# Designing an antibody against a phosphotransferase IIB subunit

The target is the lactose/cellobiose-specific IIB subunit of a Coriobacteriales phosphotransferase system.

Target sequence: MAIRKIMCACGSGLGSSLIVHMNTEEVVKKLGHPEIEVDHTTISDVNPTAADLFVVGADLGDFISNIPDEQKVVLTNILDKNELERKIAAHLS

Starting antibody Fv, numbered sequentially along each chain: VH: QVQLKESGPGILQPSQTLSLTCSFSGFSLDDDDVLVSWIRQPSGKGLEWLAHIVEEIYKTYNPSLKSRLKISKDTSNNQVFLKITSVDTADTATYYCVQEDDGYWGQGTSVTVSS VL: DIVLTQSPGSLAVSLGQRATISCRASESSSSSSSGFFHWYQQKPGQPPKLLIYRASKLASGIPDRFSGSGSRTDFTLTINPVEADDVATYYCQQFLGTQITFGAGTKLEIK

Backbone model:
């Protein structure tokens, strides 16, 4: 499945969602995919058709249950760029 | 209760650097991933977003002004800063800092660039 | 860049009537989320005051005669009934990508 759009969300607020967004932009560029569109949203507006991949914080438990595992990256630490890179790379291969 | 207070030079001359400080009370910048913006408003005109910061490596600038803007944060003193280099009269405005998560605005600080 | 177009630019409404202000984003599928759209009220000499956040939720202390609706690229602020205290300029704000954009404002007057 070709990933053209990644949606980022974090339940702890706007600042946390922006951190995930900015780190995801950096990671996809590092992995050789600068063409991938990255955005962020609130979890209450997430639906499976809004993006090809969702990158979310683990604190969004109930809200991520409707997203298939193959469509999501769940971060245990939103500040950990190595975790993010590893998990995103797994979905890009 | 959260309060934001802007401070700046009031008046400065063209080509100088405008330095603005936003001081927070009732909340610690160290404790949360709080998004802080700087927004300006020329007298009788609309609102113009300048920059925002969550952390020192997580900042965004208005693309039309990016080359002149520097935003930074000092969590130990609970302050956020904005510098605008090479000012001219078009930079005359009221400058606001904003805690975006809850929509808290400071009272604004008036800046006039005059020759 | 996304442009937020507010209409009308100014509006005169009789006390007790309904005022409707619209805001339209020039594009974007990613900005269609209501979680990043807000309405502000600004009176002369004061900072803007948050009225509606996430398109439809009342901010703390705002009376329920203010309401917001819409999604994707089309959003509406409704004031019903209009009171004298509502004379102000109203701004929409939307978060697009990592940037923040404001509409040009709508000035509400009592006729």
């Amino acid at each position: 499945m070709a990933i053209r759009k990644i949606m980022c969300a974090c339940g702890s607020g706007l600042g946390s969602s922006l951190i995930v967004h900015m780190n995801t932009e950096e990671v996809v560029k590092k992995l050789g995919h600068p063409e991938i569109e990255v955005d962020h949203t609130t979890i209450s507006d997430v639906n499976p058709t809004a993006a090809d991949l969702f990158v979310v914080g683990a604190d969004l438990g109930d809200f991520i249950s409707n997203i298939p595992d193959e469509q999501k990256v769940v971060l245990t630490n939103i500040l950990d760029k190595n975790e993010l890179e590893r998990k995103i790379a797994a979905h890009l291969s | 209760q959260v309060q934001l207070k802007e401070s700046g030079p009031g008046i400065l001359q063209p080509s100088q650097t405008l330095s603005l400080t936003c001081s927070f009370s009732g909340f610690s910048l160290d404790d949360d991933d709080v998004l802080v913006s700087w927004i300006r408003q020329p007298s009788g005109k609309g609102l113009e977003w300048l920059a925002h910061i969550v952390e020192e490596i997580y900042k965004t600038y208005n693309p039309s002004l990016k080359s002149r803007l520097k935003i930074s944060k000092d969590t130990s003193n609970n302050q956020v800063f904005l510098k605008i280099t090479s000012v001219d009269t078009a930079d005359t405005a009221t400058y606001y800092c904003v805690q975006e998560d809850d929509g808290y605005w400071g009272q604004g600080t008036s800046v006039t660039v005059s020759s | 860049d996304i442009v937020l177009t507010q209409s009308p630019g100014s509006l005169a409404v009789s006390l007790g009537q309904r005022a409707t202000i619209s805001c339209r984003a020039s594009e974007s599928s990613s900005s269609s989320s209501s979680g990043f759209f807000h309405w502000y009220q600004q009176k002369p000499g004061q900072p803007p005051k948050l009225l509606i956040y996430r398109a439809s939720k009342l901010a703390s202390g705002i009376p329920d005669r203010f309401s917001g609706s819409g999604s994707r690229t089309d959003f509406t602020l409704t004031i019903n009934p209009v009171e004298a205290d509502d004379v102000a300029t109203y701004y929409c704000q939307q978060f697009l990508g990592t940037q923040i954009t404001f509409g040009a404002g709508t000035k509400l007057e009592i006729k």

All structures and binding effects here are computer predictions, not measurements.

## CDR-L1 and the surrounding loops

Trial 1. Is binding gained or reduced with light-chain Ser31Tyr?

Prediction: Gained. In CDR-L1, serine only grazes target Asp39, whereas tyrosine packs against Met7 on a target strand. An aromatic ring plausibly suits that nonpolar side chain, although some packing on target Leu18 and Met22 disappears. This becomes the running best.

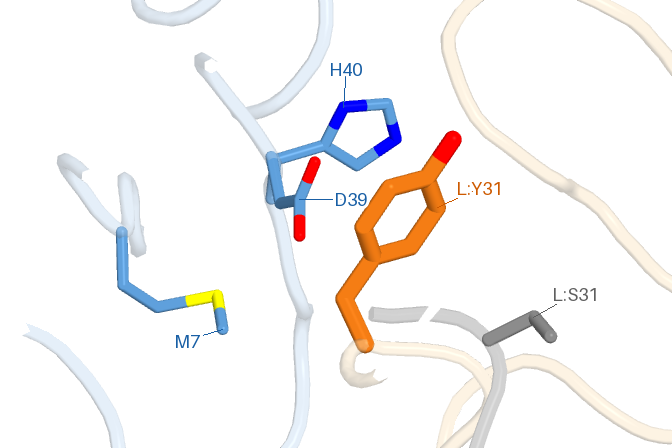
Light-chain Ser31Tyr near target Met7, Asp39 and His40, with the old side chain gray, the new one orange and target residues blue. Here and below, any dashes link polar atoms that lie close in one sampled model; the description keeps to bonds found in a majority of the models.

Trial 2. Do heavy-chain Asp101Tyr and light-chain Ser33Thr and Ser34His tend to improve or spoil binding?

Prediction: They tend to spoil it. In CDR-H3, tyrosine trades aspartate's hydrogen bond to the target Leu14 backbone for packing. In CDR-L1, Thr33 loses serine's bond to target Thr41, and His34 finds no steady partner. The pose shifts, and no single change can be blamed.

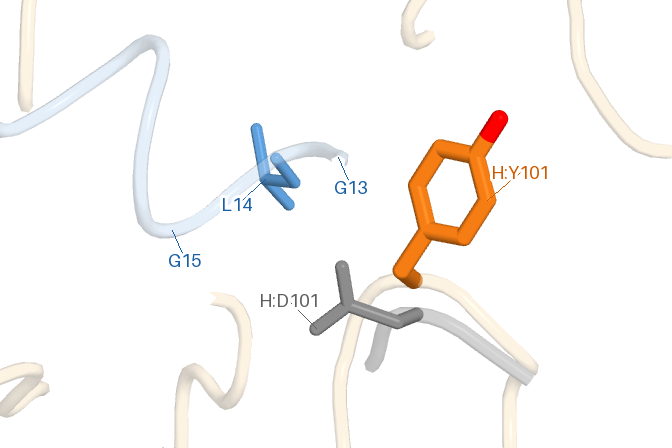
Heavy-chain Asp101Tyr near target Gly13, Leu14 and Gly15.

Trial 3. Will the target be bound less tightly after heavy-chain Leu35Arg and light-chain Ser28Asp and Phe36Arg?

Prediction: Yes, far less tightly. No reliable pose emerges. Leu35 in CDR-H1 and Phe36 in CDR-L1 both rest on target Leu14 in the running best, while Ser28 has no steady contact. Crowding that leucine with charges is a plausible cause.

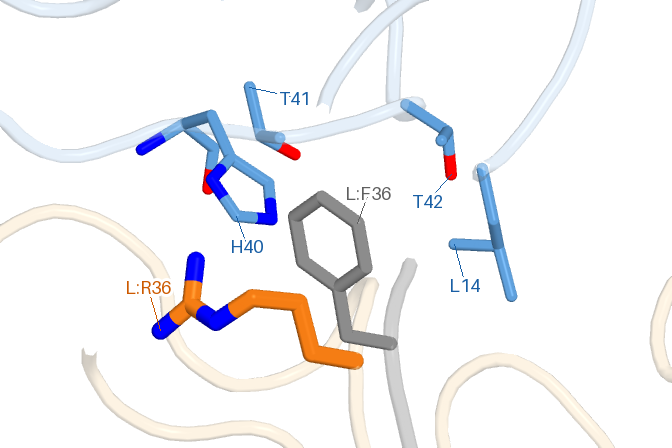
Light-chain Phe36Arg, laid onto the earlier pose, near target Leu14, His40, Thr41 and Thr42.

Trial 4. Should I prioritize a binder with heavy-chain Tyr58Met and Asp101Glu and light-chain Phe36Leu?

Prediction: No; binding falls sharply. The model cannot place this variant with confidence. It gives up the Phe36 ring and also Tyr58 of CDR-H2, which lies along target Ile19, Met22 and Asn23 and hydrogen-bonds to Asn23. Those losses may matter, but the longer acid at 101 is not tested separately here.

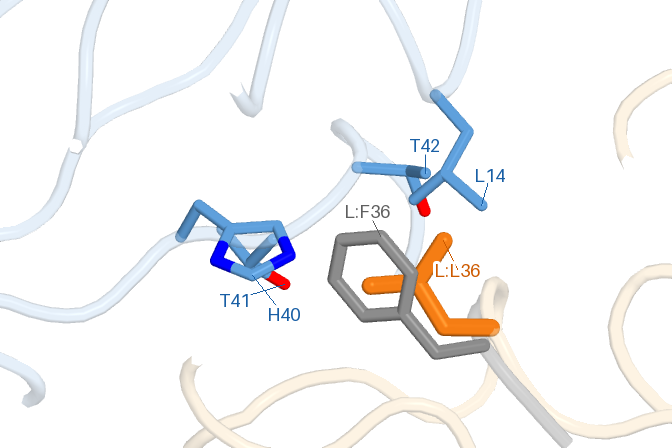
Light-chain Phe36Leu near target Leu14, His40, Thr41 and Thr42.

Trial 5. Keep, cut or indifferent: light-chain Ser32Ala, Arg54Asn and Thr98Lys?

Prediction: Keep; binding improves. In CDR-L3, Lys98 retains threonine's packing on target Leu18 and His21 and adds a salt bridge to Glu25 on the same helix. Ala32 and, in CDR-L2, Asn54 make faint contacts where there were no steady ones. The charge pair is an appealing explanation, though unproven, and all three changes join the running best.

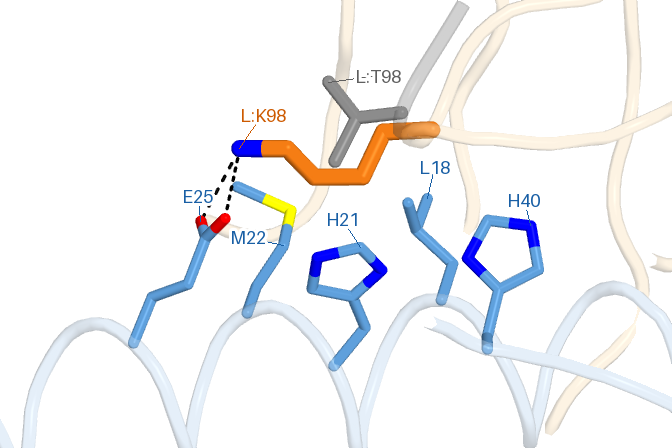
Light-chain Thr98Lys near target Leu18, His21, Met22, Glu25 and His40.

## CDR-L3 and the target's strand

Trial 6. Does light-chain Leu96Lys raise or reduce binding?

Prediction: It raises it. Leucine brushes target His40, and lysine brushes both His40 and Asp39. A positive charge near that acid may help, but no salt bridge appears, so the contacts leave the gain unexplained. Lys96 is carried forward.

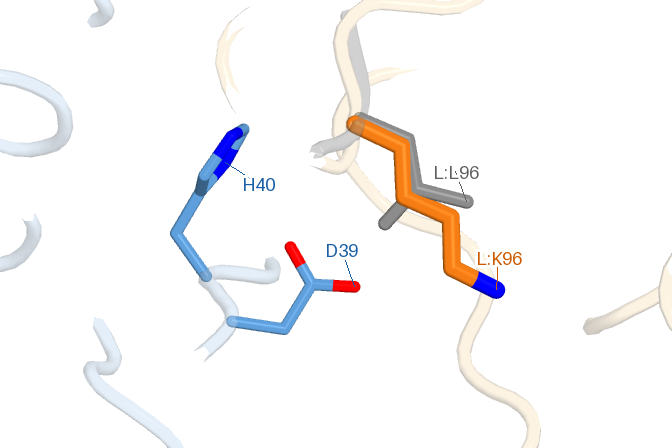
Light-chain Leu96Lys near target Asp39 and His40.

Trial 7. Does light-chain Gly97Ile tend to improve or spoil binding?

Prediction: It tends to spoil it. Isoleucine packs against target Ser17, Leu18, His21 and His40, but glycine's backbone hydrogen bond to Asp39 vanishes. The branched side chain may keep CDR-L3 from settling against the strand.

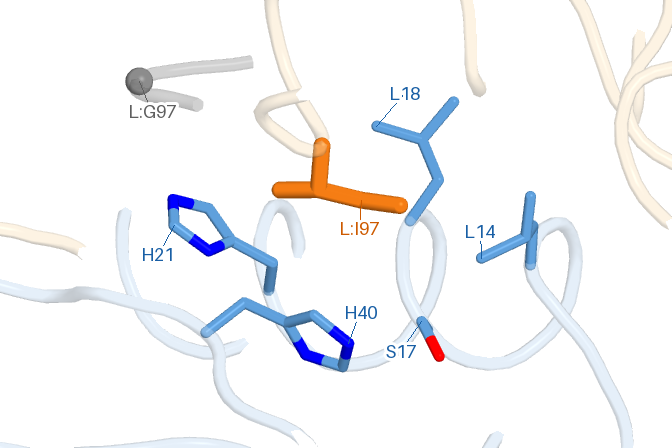
Light-chain Gly97Ile, with the old binder laid onto the new pose, near target Leu14, Ser17, Leu18, His21 and His40.

Trial 8. Will the target be held less tightly after light-chain Gly35Ser?

Prediction: Yes, less tightly. Glycine in CDR-L1 bonds through its backbone to target Thr41, while serine hydrogen-bonds to Thr41, Thr42 and Asp45. Packing elsewhere rearranges, with losses at target Leu14 and Ser17, so the extra bonds may come at the expense of overall fit.

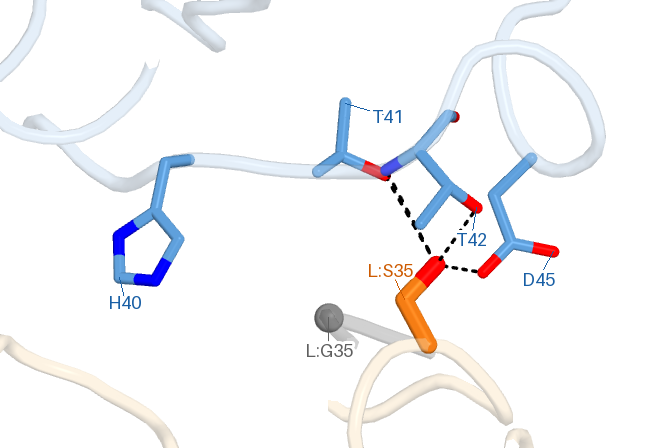
Light-chain Gly35Ser near target His40, Thr41, Thr42 and Asp45.

Trial 9. Is a binder with heavy-chain Val34Asp and light-chain Tyr31Ser and Phe95Leu worth prioritizing?

Prediction: No; binding falls steeply. In CDR-H1, Asp34 loses valine's slight touch on target Gly15. Ser31 replaces tyrosine's packing on target Lys5 and Ala51 with a hydrogen bond to Lys5. In CDR-L3, Leu95 still meets target Leu14, Leu18 and His40. Losing aromatic surface may be costly, but the effects are entangled.

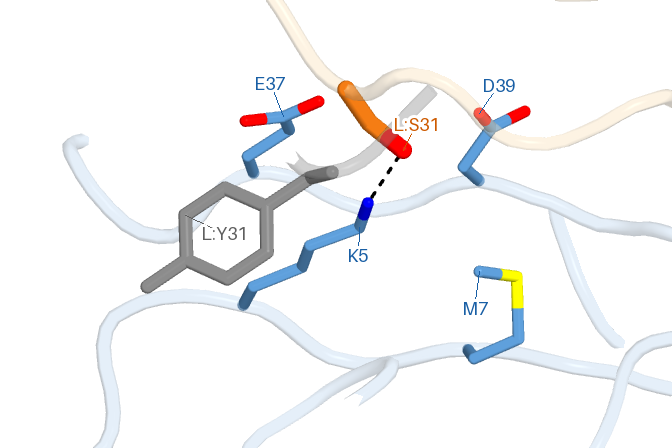
Light-chain Tyr31Ser, with the old binder laid onto the new pose, near target Lys5, Met7, Glu37 and Asp39.

## The heavy chain at the target's helix

Trial 10. What is the call on heavy-chain His52Arg: keep, cut or indifferent?

Prediction: Cut; binding worsens greatly. Histidine in CDR-H2 only skims target Leu18, yet arginine leaves no dependable pose. There may be little room for a long, charged side chain beside this nonpolar patch.

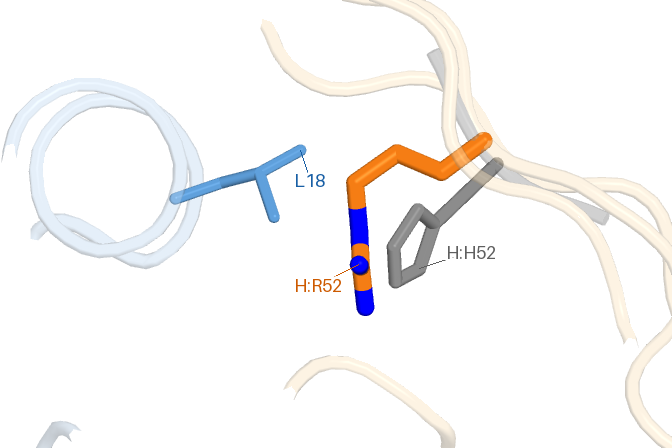
Heavy-chain His52Arg, laid onto the earlier pose, near target Leu18.

Trial 11. Is binding gained or reduced with heavy-chain Asp101Ile?

Prediction: Greatly reduced. Aspartate hydrogen-bonds to the backbone of target Leu14 and Gly15, while isoleucine merely packs on Gly13 and Leu14. These residues lie at the start of a helix, where exposed backbone NH groups generally welcome a carboxylate. A hydrocarbon cannot fill that role.

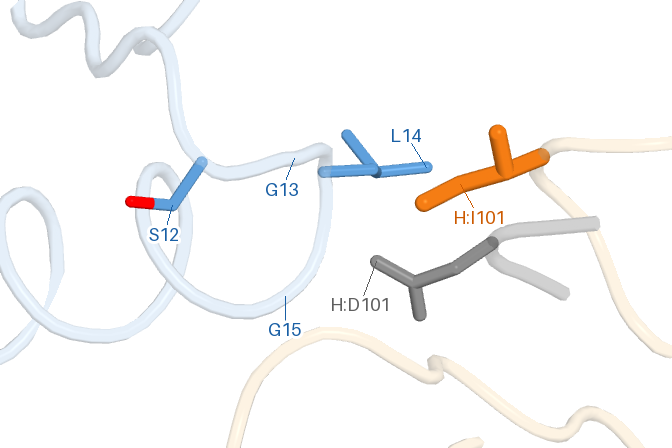
Heavy-chain Asp101Ile near target Ser12, Gly13, Leu14 and Gly15.

## Along the light-chain face

Trial 12. Do light-chain Phe36Leu, Asn54Asp and Lys96Ser tend to help or spoil binding?

Prediction: They tend to spoil it badly. Phenylalanine spans target Gly13, Leu14, Ser17, Thr41 and Thr42, but leucine reaches only His40 and Thr41. Asp54 loosens the contact with target Thr42, and Ser96 just grazes Asp39. A lost bridge between helix and strand is one possible cause.

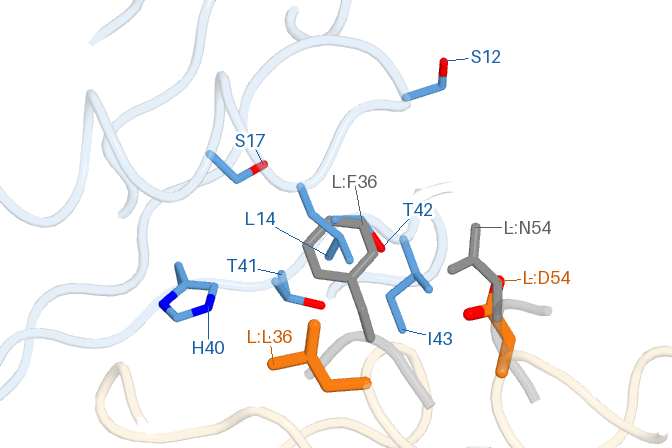
Light-chain Phe36Leu and Asn54Asp near target Leu14, Ser17, His40, Thr41 and Thr42.

Trial 13. Will the target be bound less tightly after light-chain Ser30Phe?

Prediction: No, about equally tightly. Neither residue at this CDR-L1 position touches the target steadily, so the ring apparently has nothing to pack against. Ser30 stays.

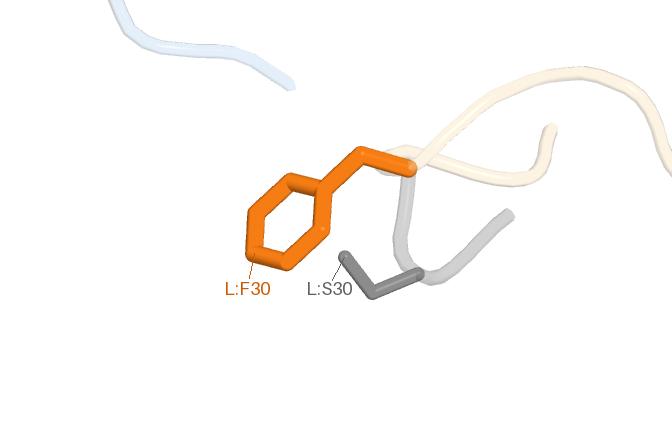
Light-chain Ser30Phe, with no target residue close enough to draw.

Trial 14. Should I prioritize heavy-chain Val54Ile with light-chain Tyr31Ser and Ser33Gly?

Prediction: No; binding drops sharply. In CDR-H2, isoleucine keeps valine's contacts with target Gly15, Leu18 and Ile19. Ser31 gives up packing on target Lys5 and Ala51, and Gly33 on Thr41. A thinner CDR-L1 surface may be responsible, and a new salt bridge from light-chain Lys96 to target Asp39 does not compensate.

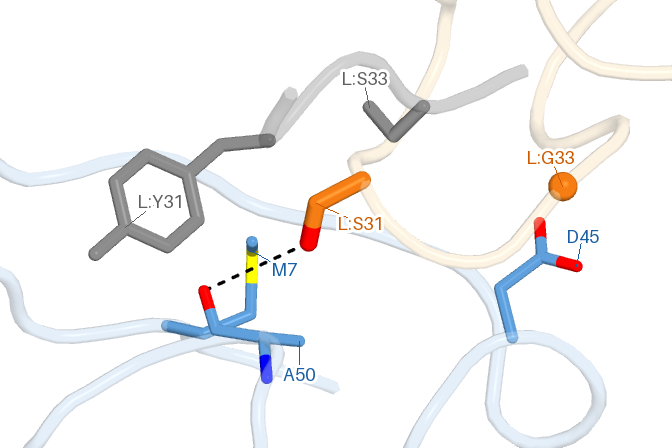
Light-chain Tyr31Ser and Ser33Gly, with the old binder laid onto the new pose, near target Met7, Asp45 and Ala50.

Trial 15. Keep, cut or indifferent: light-chain Ser34His?

Prediction: Cut; binding worsens markedly. Serine bonds to target Asp45 through both backbone and side chain. Histidine packs and bonds there but loses the backbone link, suggesting that a small residue lets CDR-L1 sit better.

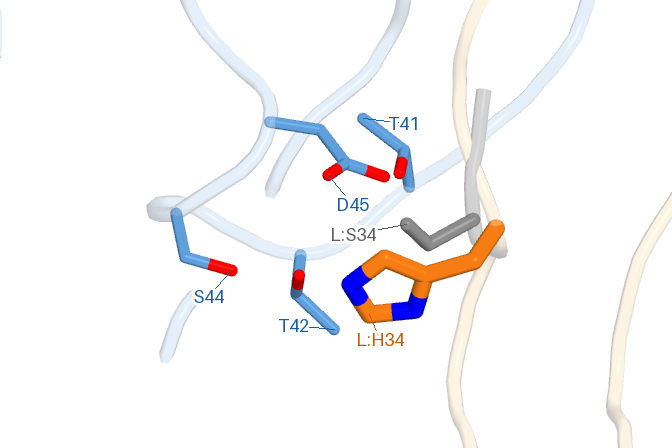
Light-chain Ser34His near target Thr41, Thr42, Ser44 and Asp45.

## CDR-L3 and CDR-H3 around target Leu14

Trial 16. Is binding gained or reduced with light-chain Phe95Leu alone?

Prediction: Greatly reduced. Phenylalanine packs against target Leu14, Leu18 and His40, while leucine here keeps only Leu14. Since leucine reaches the others in trial 9 and that design also fares poorly, the broad ring itself may matter.

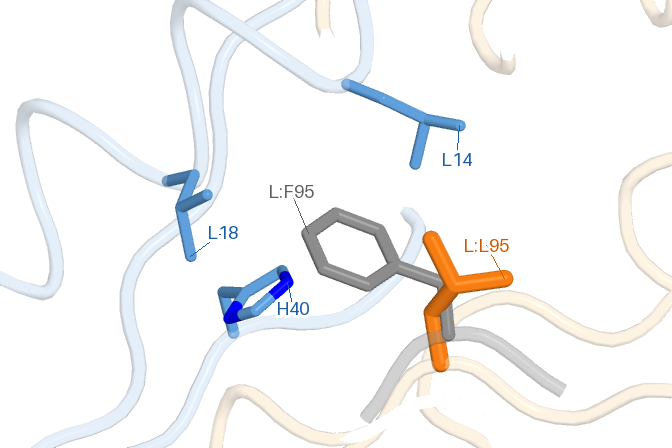
Light-chain Phe95Leu near target Leu14, Leu18 and His40.

Trial 17. Does heavy-chain Asp101Glu tend to improve or spoil binding?

Prediction: It seems to do neither. Glutamate preserves the hydrogen bonds to the backbone of target Leu14 and Gly15. Set beside isoleucine and tyrosine, this suggests that the carboxylate matters more than its reach. Asp101 stays.

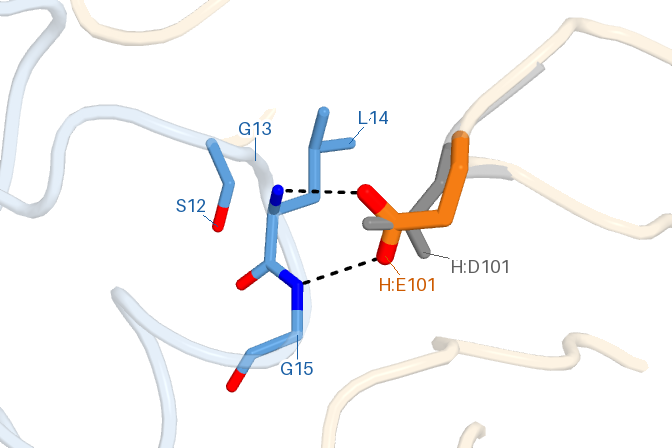
Heavy-chain Asp101Glu near target Ser12, Gly13, Leu14 and Gly15.

Trial 18. Will the target be bound less tightly after light-chain Phe95Ser?

Prediction: Yes, far less tightly. Serine scarcely reaches target Leu14 and abandons Leu18 and His40, while light-chain Ser34 loses its bonds to target Asp45. A small polar residue probably leaves this space underfilled.

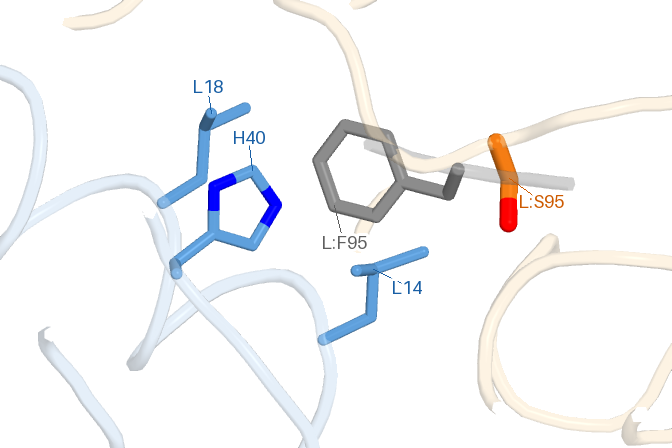
Light-chain Phe95Ser near target Leu14, Leu18 and His40.

## What this target wants

The best design overall comes from trial 6 and carries light-chain Ser31Tyr, Ser32Ala, Arg54Asn, Leu96Lys and Thr98Lys. It is predicted to bind far better than the start, with a confidently modelled interface.

Final sequence: VH: QVQLKESGPGILQPSQTLSLTCSFSGFSLDDDDVLVSWIRQPSGKGLEWLAHIVEEIYKTYNPSLKSRLKISKDTSNNQVFLKITSVDTADTATYYCVQEDDGYWGQGTSVTVSS VL: DIVLTQSPGSLAVSLGQRATISCRASESSSYASSGFFHWYQQKPGQPPKLLIYNASKLASGIPDRFSGSGSRTDFTLTINPVEADDVATYYCQQFKGKQITFGAGTKLEIK

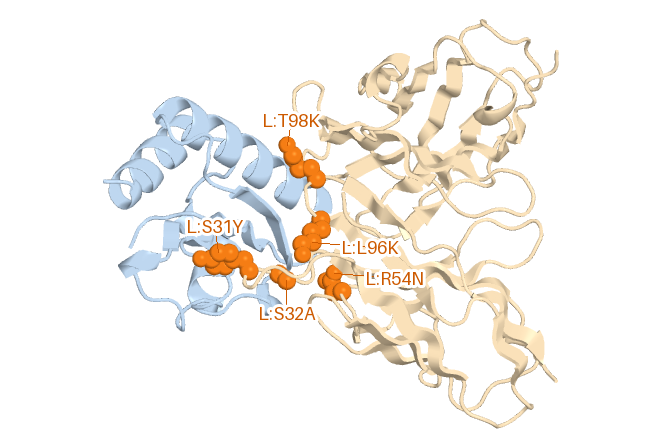
The whole final complex, with the target pale blue, the binder pale orange and side chains that differ from the start as orange spheres.

The predictions favor an acid at heavy-chain 101 to meet the start of the target's helix, and phenylalanine at light-chain 95 against target Leu14, Leu18 and His40. Light-chain Phe36 and heavy-chain Leu35, Val54 and Tyr58 also cover that helix, though none is changed alone.

Along the target's strands and Asp45, the predictions favor light-chain Tyr31 for packing, with small Ser34, Gly35 and Gly97 for backbone hydrogen bonds. Lysine is favored at light-chain 96, near target Asp39, and belongs to a successful combination at 98, opposite Glu25.

They disfavor enlarging those small residues, shrinking light-chain Phe95, removing the acid at heavy-chain 101, or placing arginine at heavy-chain 52. Extra contacts do not reliably improve predicted binding when they displace existing ones.